Substitutions in a minibinder against an orchid Bet v I/major latex protein

The surface that the binder covered lay mainly along one helix of the target, a Bet v I/major latex protein domain-containing protein from Orchidaceae. This helix mixed greasy and charged side chains and was flanked by loops and a stretch of strand. Structures and outcomes here were all computed, and no binding was measured.

Target sequence: MVKGSFTDESFWSVQIDRLWKARIIDGYNLLPKLLPDFISKVEIIEGDGGIGTVKKLSFTKGINGNGFVIEKIMALDRDCYLIKDTVINGGLIGPRLISYSFEHKFEKISDHSTLVKLTVEYESSDEYPLSVEEQNLLIVRMTGIMKAIEGYLHTHPTAYV

Starting binder, 65 residues: DIAQEFIDSVKEFLKATGFFGIDYEYFREALELLLQKMSKQFALENGYTIEEAQELVRQAKEELS

Predicted complex (target, then binder):
């Protein structure tokens, strides 16, 4: 069993509060509407959006029999634009990973742009860490979600103001 | 052959996108950004120009289509 971590940074041409609200606060509503061919629904299983909230994300196209992930919010600091979600079931849990988590930190670059830092921490089920290819698959999924949100916010200038 | 190994790894990555529910056309912009990052890393590590590494990516995409 091996613990590992990797990071990715991305830039988005959207004001930080709009991006934070769309992706982090209202994402459970917005994502199935915006990405219906990828996410079929997001359900709040427990909690009200704060620390300890459990969400189930159901995917339109299943992944090797795991058509969902269940995540728990482990950290949330709205003033620092920081959230950490841990996957507790589904996704890559068994046989590849024992656990994995996504930390998002947003930083204001300008009134119209935001830097997003993604940190993934994981524990593999065997002695082999995630390959660069496997890391990149997780990164591209997260990037695609953000790109869709960026496009939506650009075409809807009053959304999440 | 390092170049062929890179081509094969790009092909395996692109094939794996379907396994993870990532449709290439739907996630095109995110995938292209990541392929650019992969090209830069390969070029740096192996003494290739960025343009040469990008050509290997193009070759991988053609072989899959």
């Amino acid at each position: 069993m091996v613990k590992g971590s990797f990071t990715d940074e991305s830039f988005w041409s959207v004001q930080i509060d709009r991006l934070w609200k769309a992706r982090i606060i209202d994402g459970y509503n917005l994502l199935p509407k915006l990405l219906p061919d990828f996410i079929s629904k997001v359900e709040i299983i427990e909690g009200d959006g704060g620390i300890g909230t459990v969400k189930k994300l159901s995917f339109t196209k299943g992944i090797n029999g795991n058509g969902f992930v269940i995540e728990k919010i482990m950290a949330l600091d709205r003033d620092c634009y920081l959230i950490k979600d841990t996957v507790i079931n589904g996704g890559l849990i068994g046989p590849r990973l024992i656990s994995y988590s996504f930390e998002h930190k947003f930083e204001k670059i300008s009134d119209h742009s935001t830097l997003v830092k993604l940190t993934v921490e994981y524990e593999s089920s065997d002695e082999y860490p995630l390959s660069v290819e496997e890391q990149n698959l997780l990164i591209v999924r997260m990037t695609g979600i953000m790109k869709a949100i960026e496009g939506y916010l650009h075409t809807h200038p009053t959304a999440y103001v | 052959d390092i170049a062929q190994e890179f081509i094969d790894s790009v092909k395996e990555f692109l094939k794996a996108t379907g396994f993870f529910g990532i449709d290439y056309e739907y996630f095109r912009e995110a995938l292209e950004l990541l392929l650019q990052k992969m090209s830069k890393q390969f070029a740096l590590e192996n003494g290739y120009t960025i343009e040469e590494a990008q050509e290997l990516v193009r070759q991988a995409k053609e072989e899959l289509s």

The binder's first helix lay against target Leu137, while its second ran past target Asn136, Val140, Thr143, Gly144 and Lys147. Each trial was compared with the baseline, the best design up to that point, initially the starting binder.

Trial 1 combined F27L and E29R, and the variant was predicted to perform worse than the baseline. Binder Phe27 had rested on target Phe38 and Gly144, and binder Glu29 against target Lys147. The variant could not be placed reliably. A smaller side chain at 27 or a positive charge beside the lysine might have been responsible.

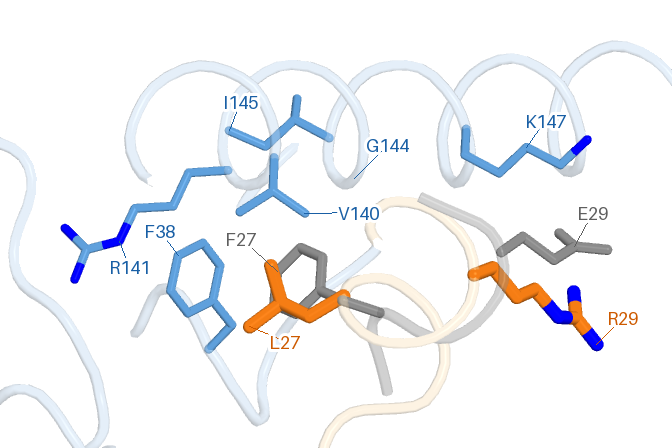
F27L and E29R near target Phe38, Gly144 and Lys147, with old side chains gray, new ones orange and target residues blue. In every panel, a dashed line is a polar contact in that particular model; the text follows the consensus of the predictions, so the two can differ.

Carrying F20M and F27I in trial 2, the binder roughly matched the baseline in predicted strength. Binder Phe20 had leaned on target Leu137 and made a backbone hydrogen bond to target Arg141, but methionine only grazed them. Binder Ile27 merely brushed target Val140. The thinner contacts did not explain the tie, and the pair was not kept.

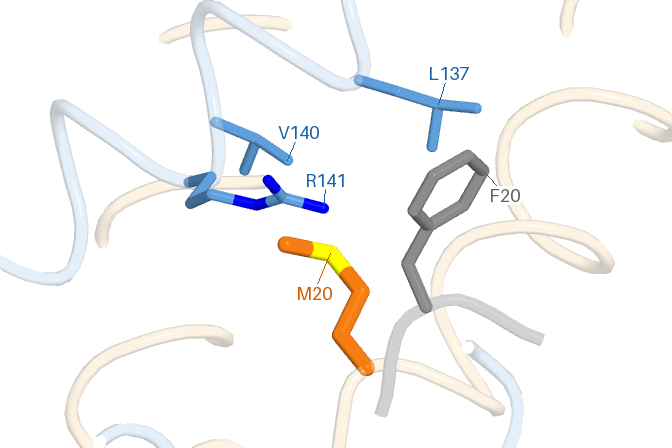
F20M near target Leu137, Val140 and Arg141, with the old binder overlaid on the new pose.

In trial 3, Y26H was predicted to be affinity-neutral. Binder Tyr26 had lain against target Leu35 and Asp37, whereas histidine hydrogen-bonded to Asp37, and binder Phe13 gained contact with target Glu133. A polar bond apparently compensated for lost packing, and the baseline stood.

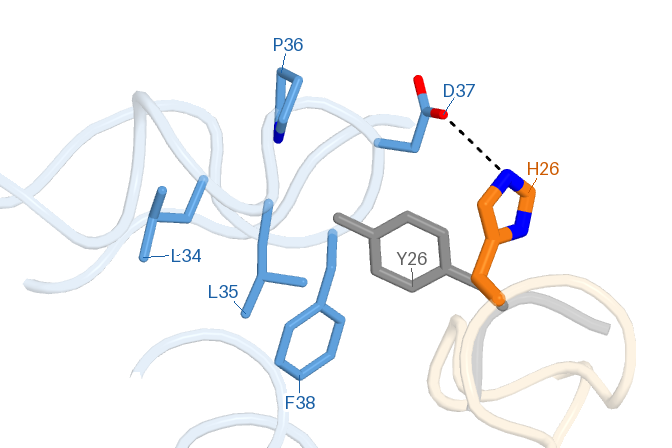
Y26H beside target Leu35, Asp37 and Phe38.

The Y26L and M38T variant of trial 4 was about level with the baseline in modelled binding and was not kept. Binder Leu26 retained target Asp37 but lost Leu35. Binder Met38 had skimmed target Asn136, and threonine made no lasting contact. Elsewhere, gains at target Glu133 and Val140 may have offset losses by binder Ala16 and Phe19.

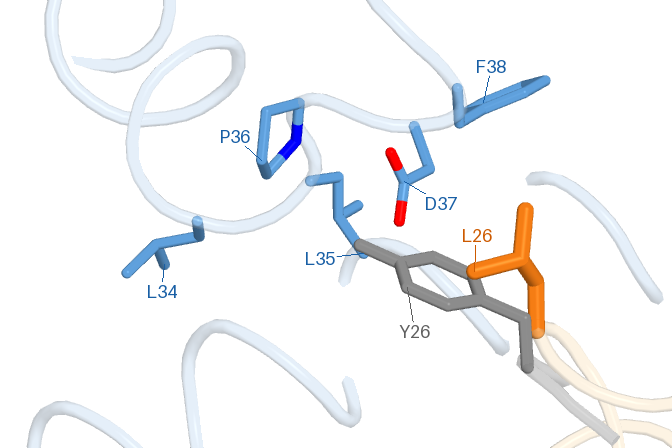
Y26L beside target Leu35, Asp37 and Phe38.

Trial 5 tested F27V alone, which was predicted to do worse than the baseline. With valine replacing the ring that met target Phe38 and Gly144, no dependable complex emerged. Glycine leaves room on a helix surface, and valine was probably too short to fill it, although the longer isoleucine had been tolerated alongside F20M.

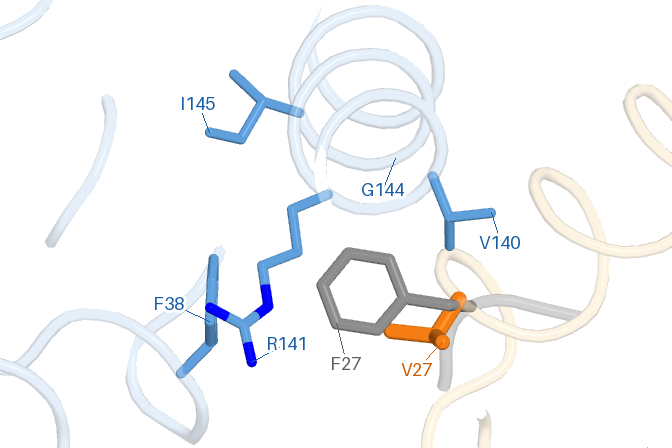
F27V facing target Phe38, Val140 and Gly144.

With Y26I and F27V in trial 6, the expected interaction was weaker than the baseline's. The substitutions removed neighboring rings that had covered target Leu35, Asp37, Phe38 and Gly144, and the binder's placement became uncertain. Since F27V had done this alone, the result said little about Ile26.

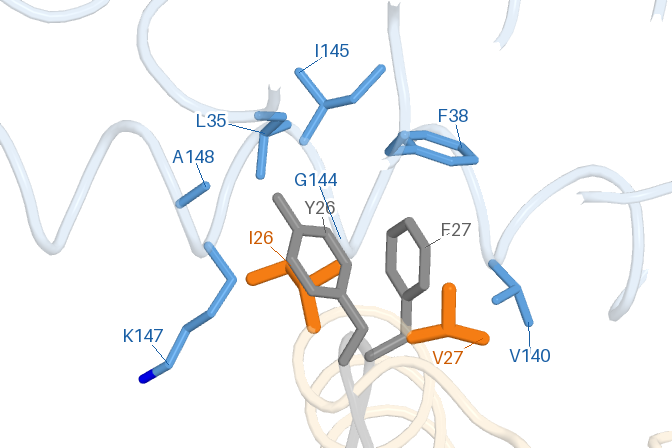
Y26I and F27V near target Leu35, Phe38 and Gly144.

In trial 7, L34Q was computed to enhance affinity. Binder Leu34 had simply touched target Asn136. Glutamine hydrogen-bonded to it and also lay against target Ile139 and Val140, suggesting that a long side chain with an amide tip suited this partly polar patch. Binder Phe13 gained target Val140, while binder Ala16 and Phe19 lost contacts. The variant became the baseline.

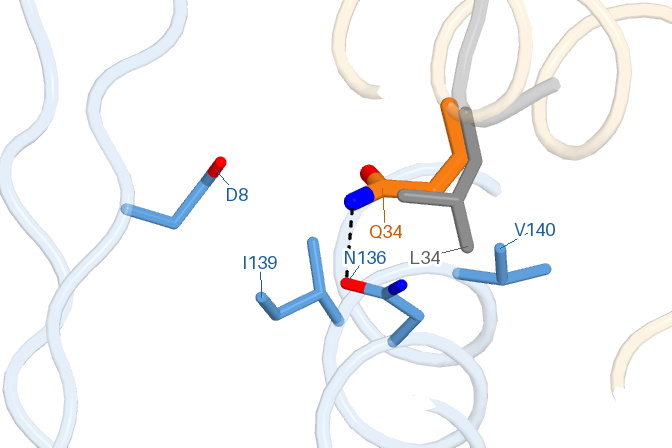
L34Q among target Asn136, Ile139 and Val140.

Trial 8 paired F20Y with Y26L and gave a stronger predicted binder than the baseline. Binder Phe20 now sat on target Glu134, Leu137 and Leu138. Tyrosine kept these, reached target Leu92 and restored the backbone hydrogen bond to target Arg141. Binder Leu26 exchanged target Leu35 for Phe38 while retaining Asp37, a plausible fit for a compact greasy side chain. Neither substitution was tested alone, and both were carried forward.

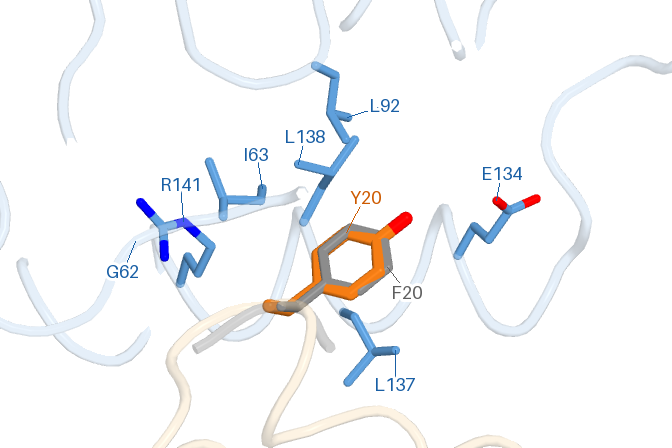
F20Y among target Leu92, Glu134, Leu137, Leu138 and Arg141.

In trial 9, the G21D and K37F variant was predicted to perform far worse than the baseline. Binder Lys37 had formed a salt bridge with target Asp8 and a hydrogen bond to the backbone of target Glu9, neither possible for a phenylalanine side chain. Binder Gly21, in the loop, had lightly touched target Phe38 and Arg141, and aspartate may have strained that turn. No trustworthy arrangement was found.

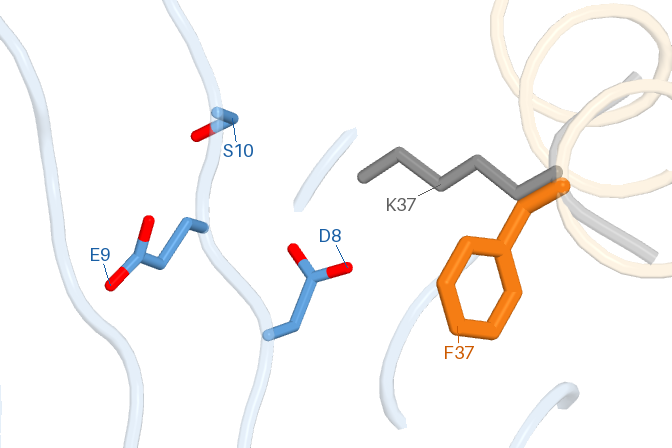
K37F next to target Asp8, Glu9 and Ser10.

Carrying Y20D and L31P in trial 10, the binder had a far weaker modelled interaction than the baseline. Binder Asp20 held none of the tyrosine's contacts. Binder Pro31 still met target Val140, as leucine had, but proline tends to disrupt helices. The binder shifted, and its Phe13 left target Glu133 and Leu137. New contacts, including a salt bridge from binder Asp23 to target Arg141, evidently did not compensate.

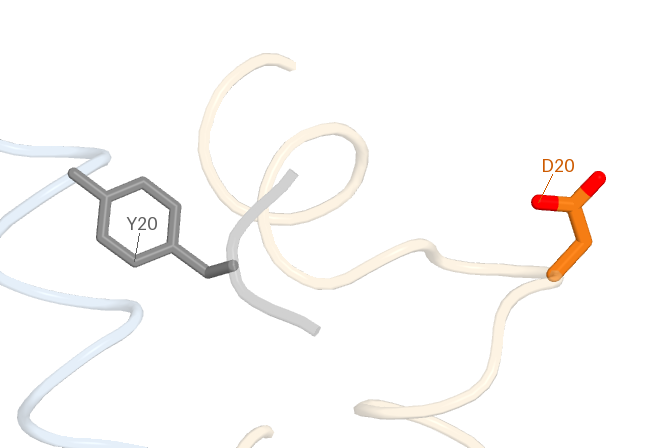
Y20D, with the old binder overlaid on the new pose and no target residue near enough to draw.

In trial 11, F13N with A30L sharply reduced predicted affinity. Binder Phe13 had spanned target Glu133, Asn136, Leu137 and Val140, and binder Ala30 had sat against target Thr143. The variant had no convincing placement. Asparagine probably covered too little greasy surface, leucine may have crowded the threonine, or both.

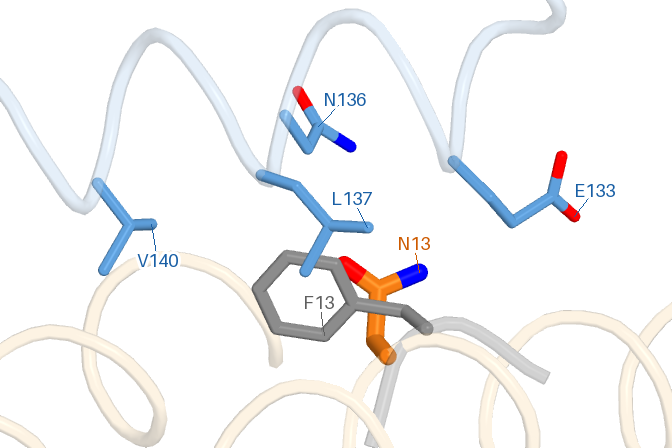
F13N facing target Glu133, Asn136, Leu137 and Val140.

The E29A and Q34N variant of trial 12 was a weaker predicted binder than the baseline. Binder Ala29 still touched target Lys147, but without a complementary charge. Binder Asn34 stayed against target Asn136 and Val140 yet lost the hydrogen bond, perhaps because it was shorter than glutamine. Binder Ser9 also lost its hydrogen bond to target Glu133.

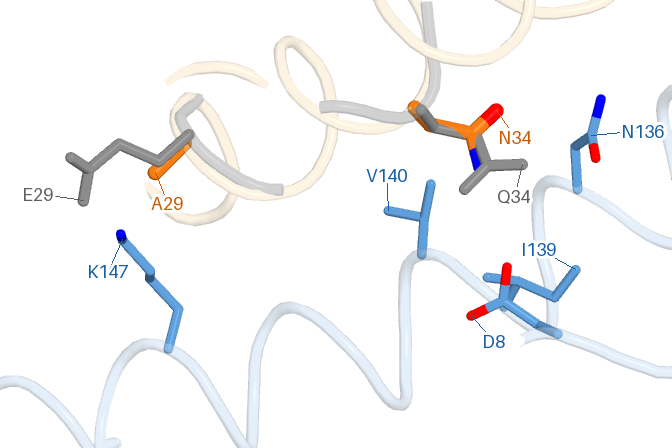
Q34N and E29A near target Asn136, Val140 and Lys147.

Trial 13 introduced F19L and L26I, and the variant fared worse than the baseline in the prediction. Binder Phe19 had only grazed target Asn64, and leucine found no stable partner. Binder Ile26 kept target Asp37 but lost Phe38, possibly because it branches closer to the backbone than leucine. Binder Ser9, Tyr20 and Ile22 also shed contacts.

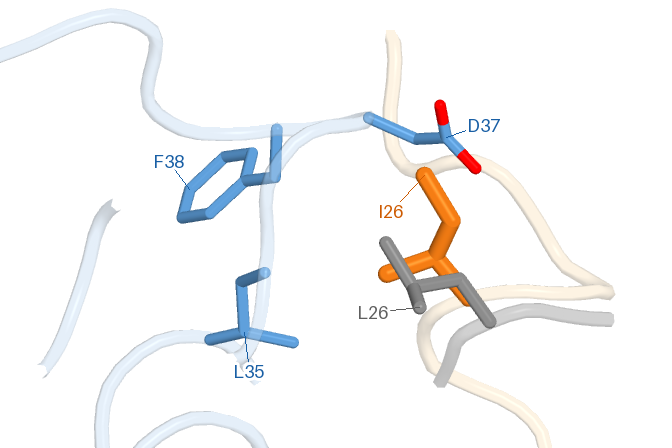
L26I beside target Leu35, Asp37 and Phe38.

With Y20H and K37L in trial 14, the computed interaction was far weaker than the baseline's, and the complex could not be modelled with confidence. Histidine offered a smaller, more polar ring to the target leucines around binder position 20. Leucine at binder position 37 removed the charge that paired with target Asp8. Either loss could have mattered.

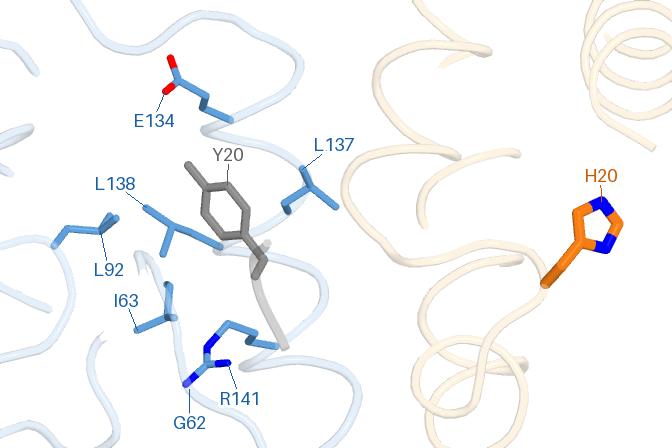
Y20H near target Leu92, Leu137 and Leu138, with the variant overlaid on the earlier design's pose.

In trial 15, T17L with E29D greatly enhanced predicted affinity. Binder Thr17 had rested on target Leu137, which the new leucine only brushed, and binder Asp29 met target Lys147 as glutamate had. These contacts did not explain the gain. Leucine favors helices more than threonine does and may have steadied the binder, but this was not isolated. Both substitutions entered the baseline.

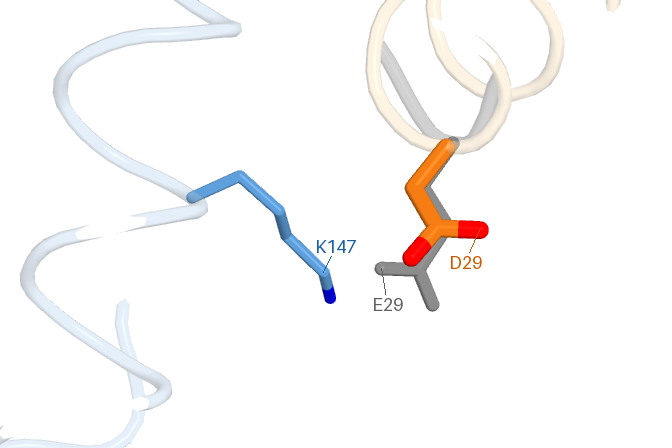
E29D beside target Lys147.

Trial 16 combined F19E with the reversion D29E, yielding a stronger predicted binder than the baseline. Binder Phe19 had by then settled against target Ile63 and Asn64. Glutamate gave up that packing but kept the backbone-to-backbone hydrogen bond with Asn64, so the ring seemed dispensable. Binder Glu29 stayed against target Lys147. The contacts left the gain unexplained, and both substitutions were kept.

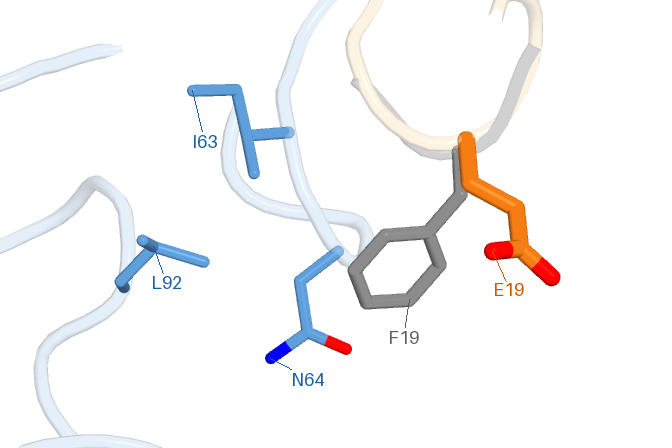
F19E near target Ile63, Asn64 and Leu92.

In trial 17, the L33F and Q34Y variant was predicted to perform far worse than the baseline. Binder Leu33 had skimmed target Trp12 and Thr143, and phenylalanine grazed only Thr143. Binder Tyr34 still hydrogen-bonded to target Asn136 but lost Ile139. Binder Ser9, Tyr20 and Lys37 lost hydrogen bonds, suggesting that the added bulk disturbed the wider fit.

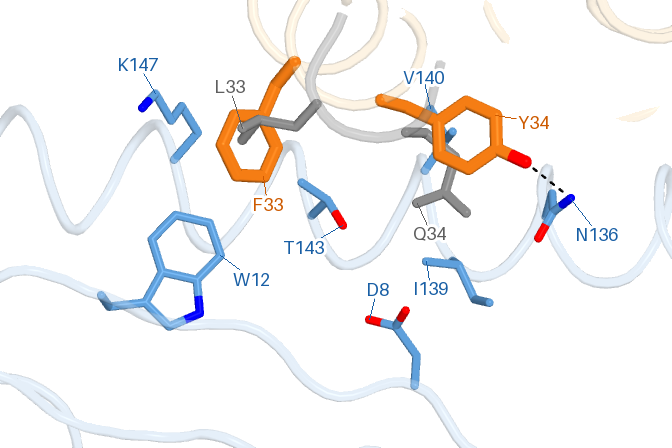
Q34Y and L33F near target Trp12, Asn136, Ile139 and Thr143.

The best design overall came from trial 16 and carried T17L, F19E, F20Y, Y26L and L34Q. It had a confidently modelled interface and was predicted to bind far better than the start.

Final sequence: DIAQEFIDSVKEFLKALGEYGIDYELFREALELQLQKMSKQFALENGYTIEEAQELVRQAKEELS

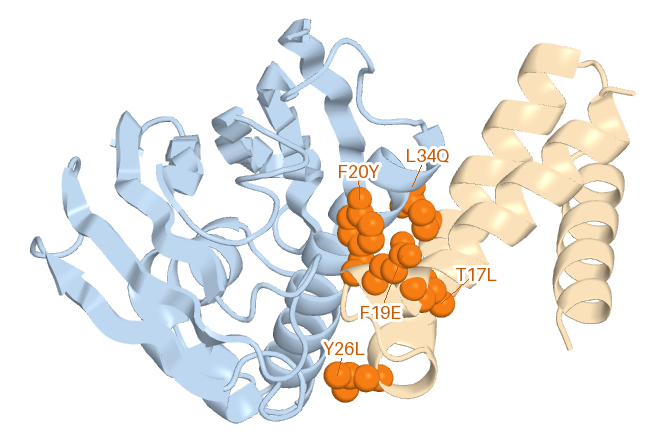
The final complex, with the target pale blue, the binder pale orange and side chains that differ from the start as orange spheres.

The predictions favored broad, greasy coverage of the target helix: binder Phe13 over target Leu137 and Val140, Tyr20 over target Leu137 and Leu138, and Phe27 over target Phe38 and Gly144. The favored design also set binder Ile22 and Leu31 against target Val140, Leu26 against target Phe38 and a small Ala30 against target Thr143, with leucine at binder position 17.

Around that core, the predictions favored polar partners: binder Gln34 for target Asn136, Lys37 for target Asp8, Ser9 for target Glu133, Asp23 for target Lys61 and an acidic residue at 29 near target Lys147. Binder Glu19 and Gly21 held the target's Asn64 and Gly62 through backbone hydrogen bonds.

The predictions disfavored valine at binder position 27. On the less certain evidence of paired substitutions, they also argued against smaller polar residues at 13 and 20, losing the charge at 29 or 37, aspartate at 21, proline at 31, a shorter amide at 34, and extra bulk at 30, 33 and 34.